# Recognition of the UPF0250 protein CKO_02527 by a designed nanobody

The target, CKO_02527 from Gammaproteobacteria: MKTKLNELLEFPTPFTYKVMGQALPELVDQVVEVVQRHAPGDYSPTVKPSSKGNYHSVSITINATHIEQVETLYEELGNIDIVRMVL

The starting binder, a 123-residue nanobody: QVQLQESGGGLVQPGGSLRLSCAASGFTFSDYAMYWVRQAPEKGLEWVSTIIPIEDDTYYKDSVKGRFTVSRDNAKNTLYLQMNSLKPEDAAQYYCAKGPSSFVHYLYKIDSRGQGTQVTVSS

Co-folded model of the target and the binder:
Amino acid sequence: MKTKLNELLEFPTPFTYKVMGQALPELVDQVVEVVQRHAPGDYSPTVKPSSKGNYHSVSITINATHIEQVETLYEELGNIDIVRMVL
Amino acid sequence: QVQLQESGGGLVQPGGSLRLSCAASGFTFSDYAMYWVRQAPEKGLEWVSTIIPIEDDTYYKDSVKGRFTVSRDNAKNTLYLQMNSLKPEDAAQYYCAKGPSSFVHYLYKIDSRGQGTQVTVSS
């Protein structure tokens, strides 16, 4: 399913994903691995616990170059087994 | 049919407060992420806040963090945005929008939005 983000964004643009996953040590590395496949670069993601602590939110910012890159990253980040939701 | 109707906008002085409401119908409200977005004249649509079905966690644009609070009442199918310490740059048409469910791995997929409610901050 396509997003409506093409109506909201002018490329190139900074674009931040918030990846909500299980509070496990491998979450950040798995997020970075997926991001590197479609947006190679140096990343310093930030991590915050959910309000009850059962999930972590990994924030990672790319320099998005086109809408297909953004949409592919949403799909592949969401395919990570321990990821619950990608914002 | 998904229906979203915003209300509660108006004219306030800088430093004032408003509370926006969004009445929702046509979907299981508690299962979905809900968004507040805004648009000033001749500007693109700007994300303001999100509440997600994962522990009702909330997220905010940096420029509104600490001043705005998103919440919802799942029994009333109503989303809220409490806006405090309003600034002239907050003036915009505000929309609520339905996002993905907790079982969908997609972000910024705005499936539906309402007609909006105008917030004006007088100088």
């Amino acid at each position: 399913m396509k997003t409506k983000l093409n109506e909201l964004l002018e490329f190139p643009t900074p674009f931040t994903y918030k990846v909500m996953g299980q509070a496990l040590p491998e979450l950040v590395d798995q997020v970075v691995e997926v991001v590197q496949r479609h947006a190679p670069g140096d990343y310093s993601p930030t991590v915050k616990p959910s309000s009850k602590g059962n999930y972590h939110s990994v924030s990672i910012t790319i320099n998005a170059t086109h809408i297909e890159q953004v949409e592919t990253l949403y799909e592949e980040l969401g395919n990570i087994d321990i990821v619950r939701m990608v914002l | 049919q998904v229906q979203l109707q915003e209300s509660g906008g108006g004219l306030v002085q800088p430093g004032g407060s408003l509370r926006l409401s969004c009445a929702a119908s046509g979907f299981t409200f508690s299962d979905y992420a809900m968004y507040w977005v805004r648009q000033a004249p001749e500007k693109g649509l700007e994300w303001v806040s999100t509440i997600i079905p994962i522990e009702d966690d909330t997220y905010y644009k940096d420029s509104v963090k600490g001043r705005f609070t998103v919440s919802r009442d799942n029994a009333k199918n109503t989303l809220y945005l409490q806006m405090n310490s309003l600034k002239p740059e907050d003036a915009a048409q505000y929309y609520c929008a339905k996002g993905p469910s907790s079982f969908v791995h997609y972000l910024y997929k705005i499936d539906s939005r309402g007609q909006g409610t105008q917030v004006t901050v007088s100088s």

Residues are numbered sequentially along each chain, not by an antibody scheme. All structures and binding outcomes here were predicted, and none was checked by experiment.

The starting site combined a largely hydrophobic strand surface with a polar loop, and the binder engaged both mainly through CDR2. Binder I52, P53, I54 and Y59 together covered target K18, M20, Y55, R84, M85 and L87, while binder E55 and D57 hydrogen-bonded to the target's S50–N54 loop. From CDR3, F103 rested against target R84. Each mutant was compared with its parent, the best design up to that point.

## Mutant 1

Introducing I54→L, E55→D and D57→L into CDR2, with P100→I in CDR3, decreased predicted affinity. No reliable pose emerged, and the parent was kept. Shortening one acid and making the other hydrophobic may have disrupted hydrogen bonding to the target's polar loop.

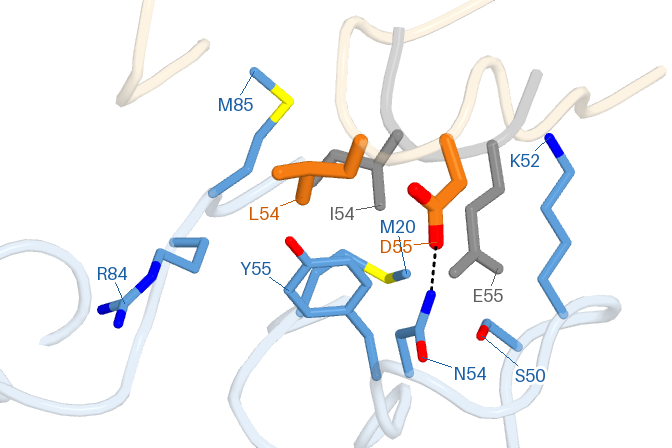
Binder E55→D and I54→L near target M20, S50, N54 and Y55, with old side chains gray, new ones orange and target residues blue. The close-ups each come from a single predicted structure, whose polar contacts are dashed; the text counts only contacts that most of the models share.

## Mutant 2

In terms of predicted binding, E55→N with I110→R was a step backward. The mutant could not be placed with confidence. Binder I110, in CDR3, had made no steady contact, so suspicion fell on the loss of the E55 carboxylate, which had bonded to target S50, K52 and N54.

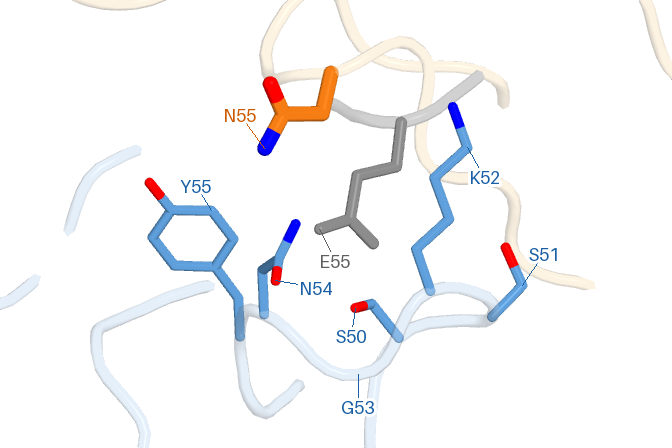
Binder E55→N beside target residues S50 to Y55.

## Mutant 3

The CDR3 replacements V104→M and Y106→N probably made no difference to modelled binding. Binder V104 had only grazed target M85, and neither new residue made lasting contact. The pose shifted and binder E55 gained a hydrogen bond to target S51, but the parent stayed.

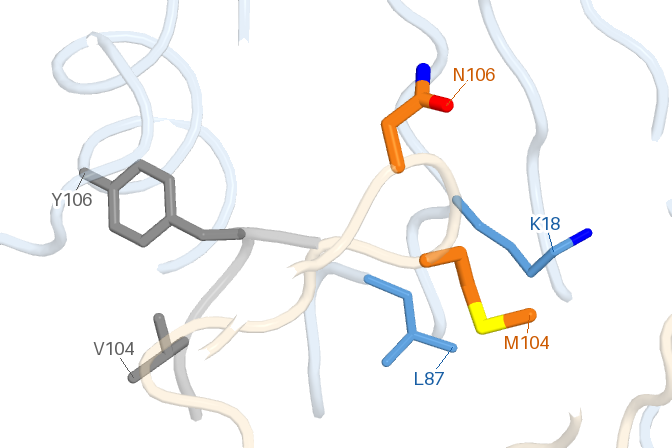
Binder V104→M and Y106→N with target K18 and L87, the old binder overlaid on the new pose.

## Mutant 4

Introducing Y35→D into CDR1 and S101→Y, F103→L and K109→R into CDR3 left predicted affinity about unchanged. Leucine lay against target R84 as phenylalanine had, and the other new residues found no steady partner. None was carried forward.

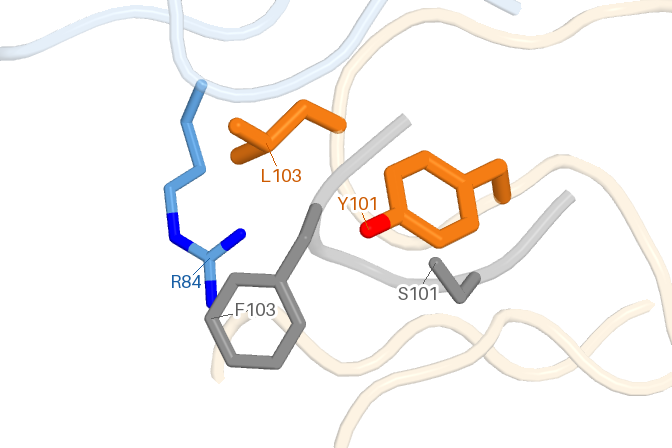
Binder F103→L and S101→Y near target R84.

## Mutant 5

For predicted binding, the combination of D57→A, F103→R, H105→A and K109→M was an improvement, and it became the parent. The pose shifted and CDR3 engaged more broadly. Where F103 had leaned on target R84, R103 hydrogen-bonded to the backbone of target G78, I80 and V83. Arginine plausibly suited this spot because the end of a helix exposes carbonyl oxygens to its guanidinium group.

The backbones of binder R103 and A105 also paired with target V86, and A105 packed against target L87. Binder M109, V104 and Y106 met the target helix at E71, Y74 and V70. Together these gains apparently outweighed the loop contacts lost with binder D57.

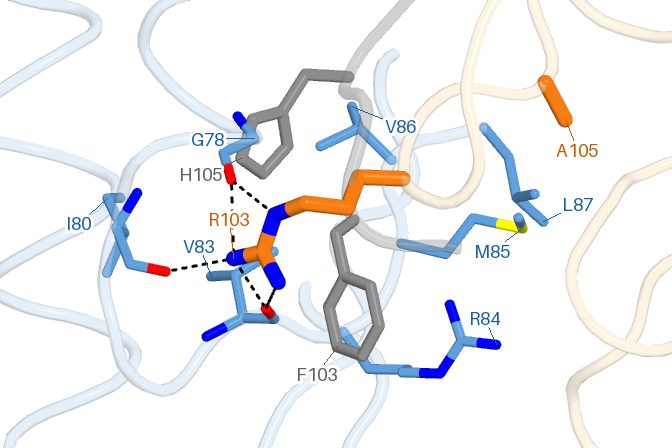
Binder F103→R and H105→A with target G78, I80, V83 and V86, the old binder overlaid on the new pose.

## Mutant 6

I54→V with V104→I probably had no effect on computed binding, and the parent stood. These conservative replacements preserved most of the packing: binder V54 kept target M20, Y55 and R84, though not M85, and binder I104 still met target Y74.

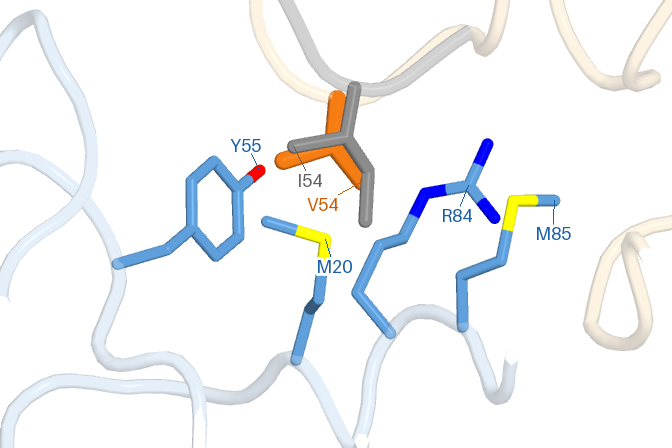
Binder I54→V among target M20, Y55, R84 and M85.

## Mutant 7

Introducing R103→Y and A105→H greatly decreased predicted affinity and left no dependable pose. Tyrosine presumably could not reproduce arginine's bonds to the target backbone, while histidine may have crowded the pairing with target V86.

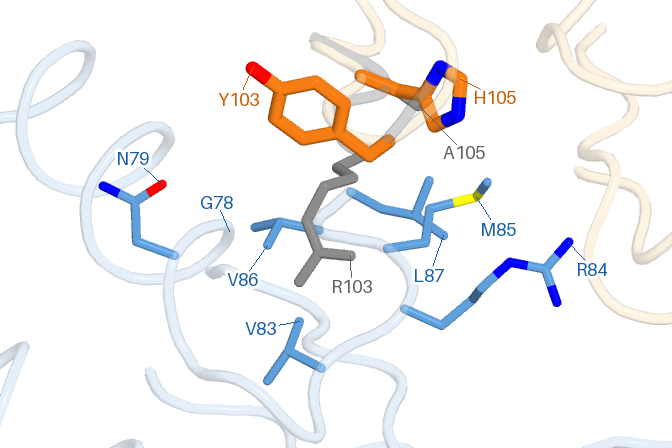
Binder R103→Y and A105→H near target G78, V83, V86 and L87.

## Mutant 8

In modelled binding, I54→M with Y106→W fell behind the parent. Methionine kept most of the CDR2 packing, but tryptophan gave up tyrosine's seat on target V70, E71 and Y74, only brushing the surface. Binder A105 and M109 also lost target L87 and E71, respectively, suggesting that the larger ring unsettled CDR3.

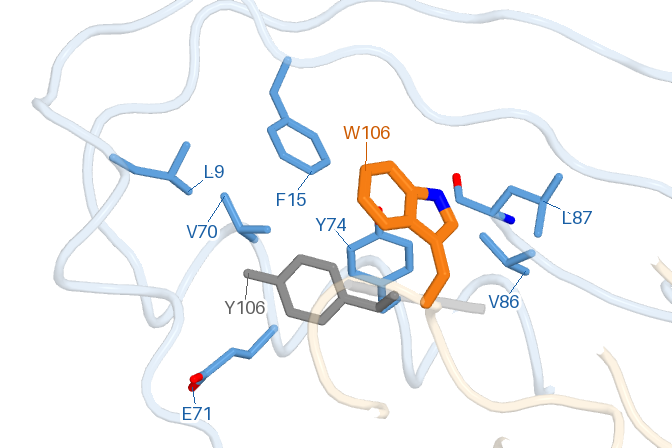
Binder Y106→W near target F15, V70, E71 and Y74.

## Mutant 9

D31→I in CDR1, together with E55→Y, probably impaired binding, according to the prediction. The new tyrosine packed against target K52 and Y55 but made none of glutamate's hydrogen bonds, and the shifted pose shed packing elsewhere. Binder D31 had been peripheral, so the lost loop bonds seemed the likelier cause.

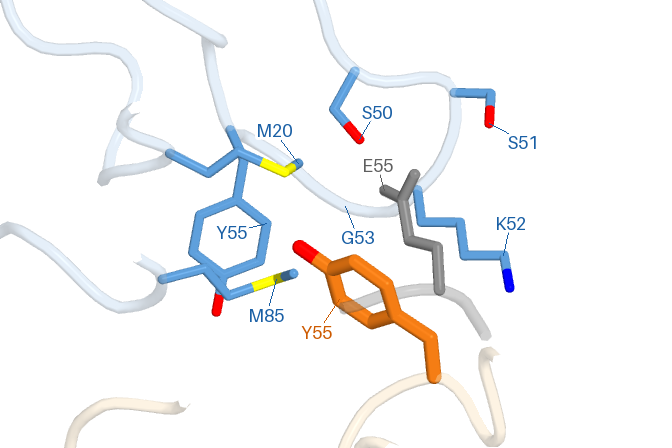
Binder E55→Y beside target S50, S51, K52 and Y55.

## Mutant 10

Introducing G99→S, R103→G, A105→H and Y106→R into CDR3 sharply lowered expected affinity. No trustworthy complex was obtained. The residues that had bonded to target V86 changed along with the tyrosine on the target helix, so no one replacement could be blamed.

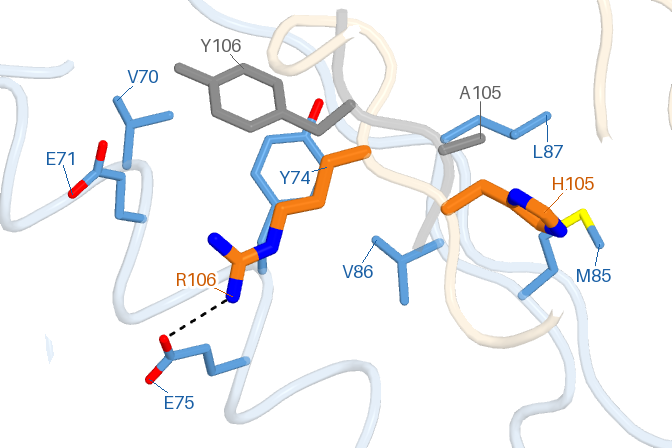
Binder Y106→R and A105→H near target E71, Y74, V86 and L87.

## Mutant 11

In terms of predicted binding, I54→V with Y108→G was an advance, and both were carried forward. Glycine surrendered the CDR3 tyrosine's packing on target L5, E7 and L9, and valine again lost target M85. Meanwhile binder M109 gained target Y74, and binder E55 gained target Y55. Because I54→V had appeared in the neutral mutant 6, glycine was the likelier contributor, perhaps by letting CDR3 settle, although the contacts did not clearly explain the gain.

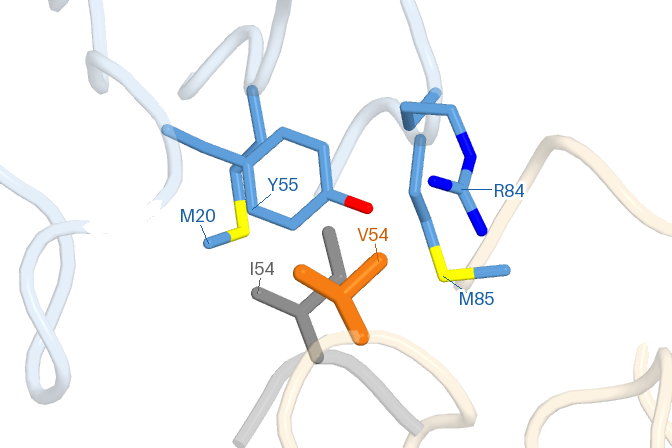
Binder I54→V with target M20, Y55, R84 and M85.

## Mutant 12

I52→Y, V54→Y, E55→S and I110→R were predicted to impair binding severely. The binder's position became uncertain. The tyrosines may have been too bulky for the patch around target M20 and M85, and serine too short to span the polar loop.

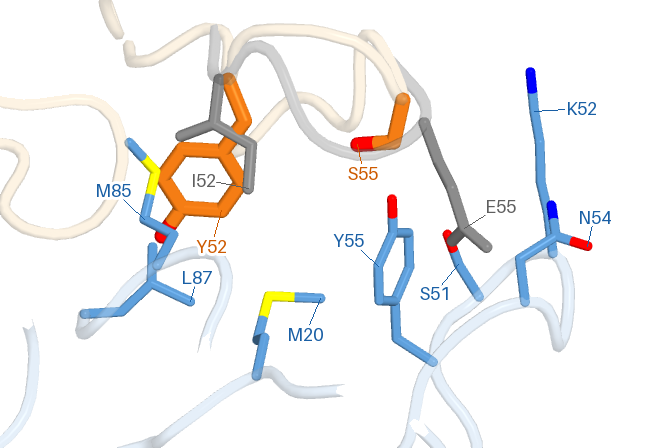
Binder E55→S and I52→Y with target K52, N54, M85 and L87, the mutant overlaid on the parent's pose.

## Mutant 13

Introducing R103→W and D111→I greatly reduced computed affinity, and no convincing pose remained. Binder D111 had only skimmed target M1 and K2, which pointed toward the loss of arginine's bonds to target G78, I80 and V83.

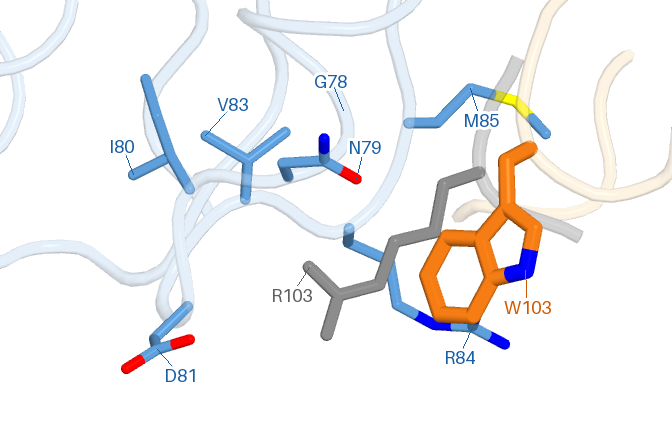
Binder R103→W near target G78, I80 and V83.

## Mutant 14

For modelled binding, A57→D with L107→E was an improvement, and this mutant became the parent. The restored CDR2 aspartate hydrogen-bonded to target S51, while the CDR3 glutamate kept leucine's contact with target L5. Binder V54 gained target M85, although binder E55 and Y106 lost target Y55 and V70, respectively. The added hydrogen bond was a plausible cause, but neither replacement was tested alone.

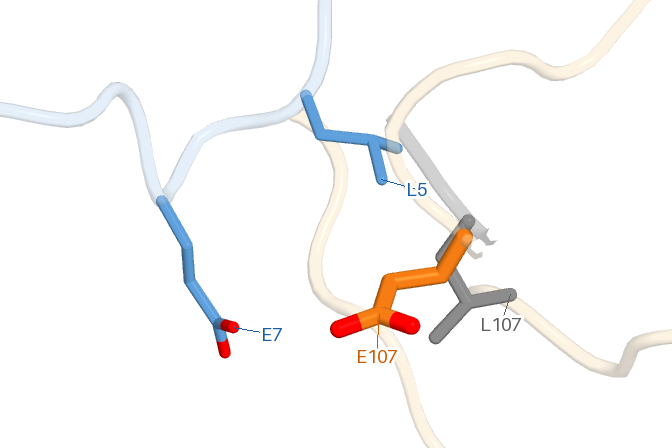
Binder L107→E beside target L5 and E7.

## Mutant 15

R103→E with G108→H was expected to weaken binding greatly. In a shifted pose, glutamate kept the main-chain pairing with target V86 but lost the bonds to target G78 and V83, consistent with a carboxylate's inability to donate hydrogen bonds to carbonyls. Histidine's new packing on target L5 and L8 evidently did not compensate.

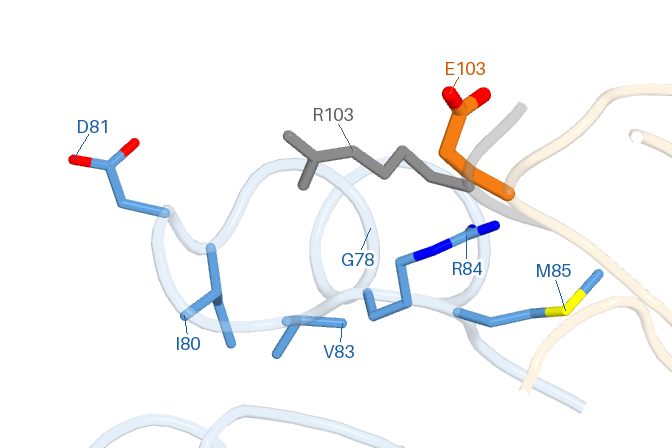
Binder R103→E near target G78, D81 and V83.

## Mutant 16

Introducing P100→I, R103→S, V104→F and Y106→F caused a large drop in predicted affinity. The pose moved, and the phenylalanines packed widely, both touching target Y74. Serine preserved the pairing with target V86 but not the bonds to target G78 and V83. Extra hydrophobic contact seemed a poor substitute for those directed interactions.

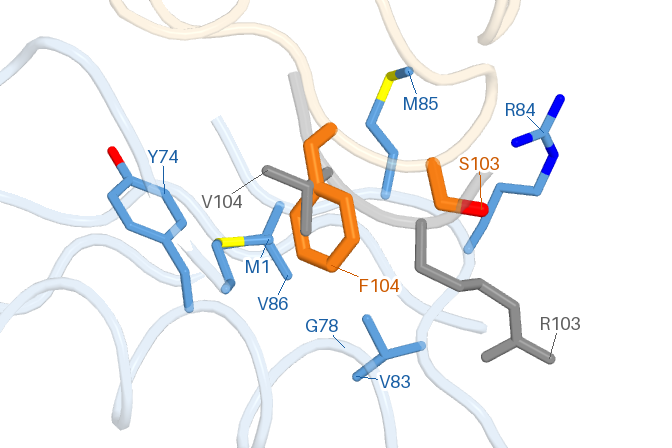
Binder R103→S and V104→F near target M1, Y74, G78 and V86.

## Mutant 17

In terms of computed binding, I52→L, E55→F, R103→L and I110→V together were a long step backward. No pose could be assigned reliably. Nonpolar side chains at binder positions 55 and 103 could not hydrogen-bond to the target's loop or helix end, which probably mattered more than the conservative isoleucine replacements.

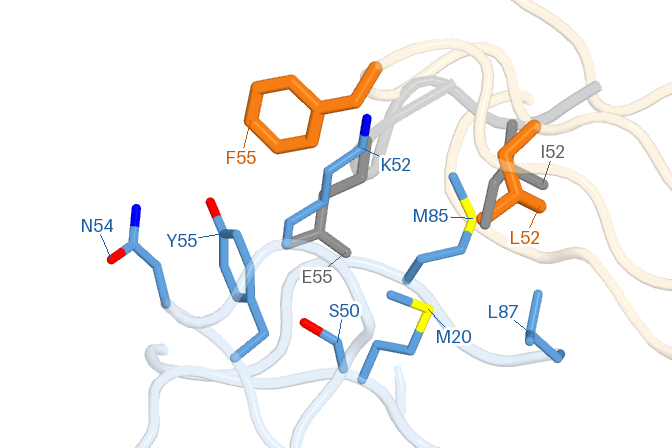
Binder E55→F and I52→L near target S50, N54, M85 and L87.

## Mutant 18

P53→L, E55→Y, D57→T and A105→S probably impaired binding heavily, as modelled, and the parent was retained. Without a credible pose the cause remained uncertain, but both acids facing the target's polar loop were gone, and the residues at binder positions 53 and 105 had also packed on target M85.

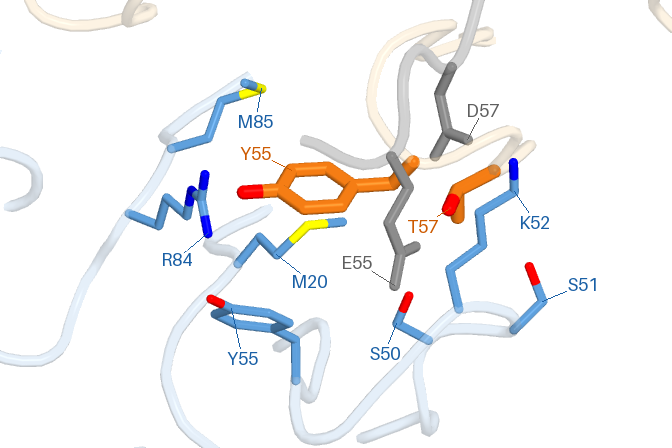
Binder E55→Y and D57→T near target S50, S51 and K52.

## The final design and the target's preferences

Mutant 14 was the best design overall: QVQLQESGGGLVQPGGSLRLSCAASGFTFSDYAMYWVRQAPEKGLEWVSTIIPVEDDTYYKDSVKGRFTVSRDNAKNTLYLQMNSLKPEDAAQYYCAKGPSSRVAYEGMIDSRGQGTQVTVSS

It differed from the start by I54→V, F103→R, H105→A, L107→E, Y108→G and K109→M, with D57 removed and later restored. Its predicted binding was far better than the starting design's, and the modelled interface was moderately confident.

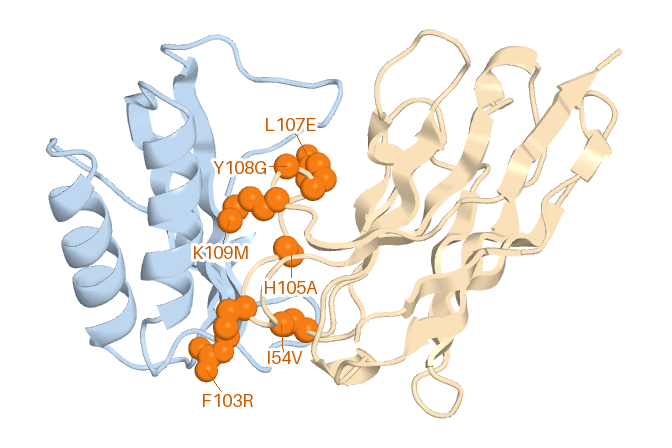
The final complex, with the target pale blue, the binder pale orange and side chains that differ from the start as orange spheres.

The predictions favored two polar anchors. Binder R103 donated hydrogen bonds to the target backbone at the helix end, and binder E55, supported by D57, engaged the target's S50–N54 loop. Every mutant that removed R103 fared far worse, and every one that removed E55 fared worse or far worse, although other replacements always accompanied them.

Around these anchors, the models favored compact nonpolar residues at binder positions 52 to 54, over target M20, M85 and L87, and a small residue at 105, where the backbone paired with target V86. Binder V104, Y106 and M109 supplied hydrophobic cover for target Y74, while position 108 needed no side chain. The predictions argued against shortening either anchor, making it hydrophobic or reversing the arginine's charge, and larger rings nearby did not make up for the lost hydrogen bonds.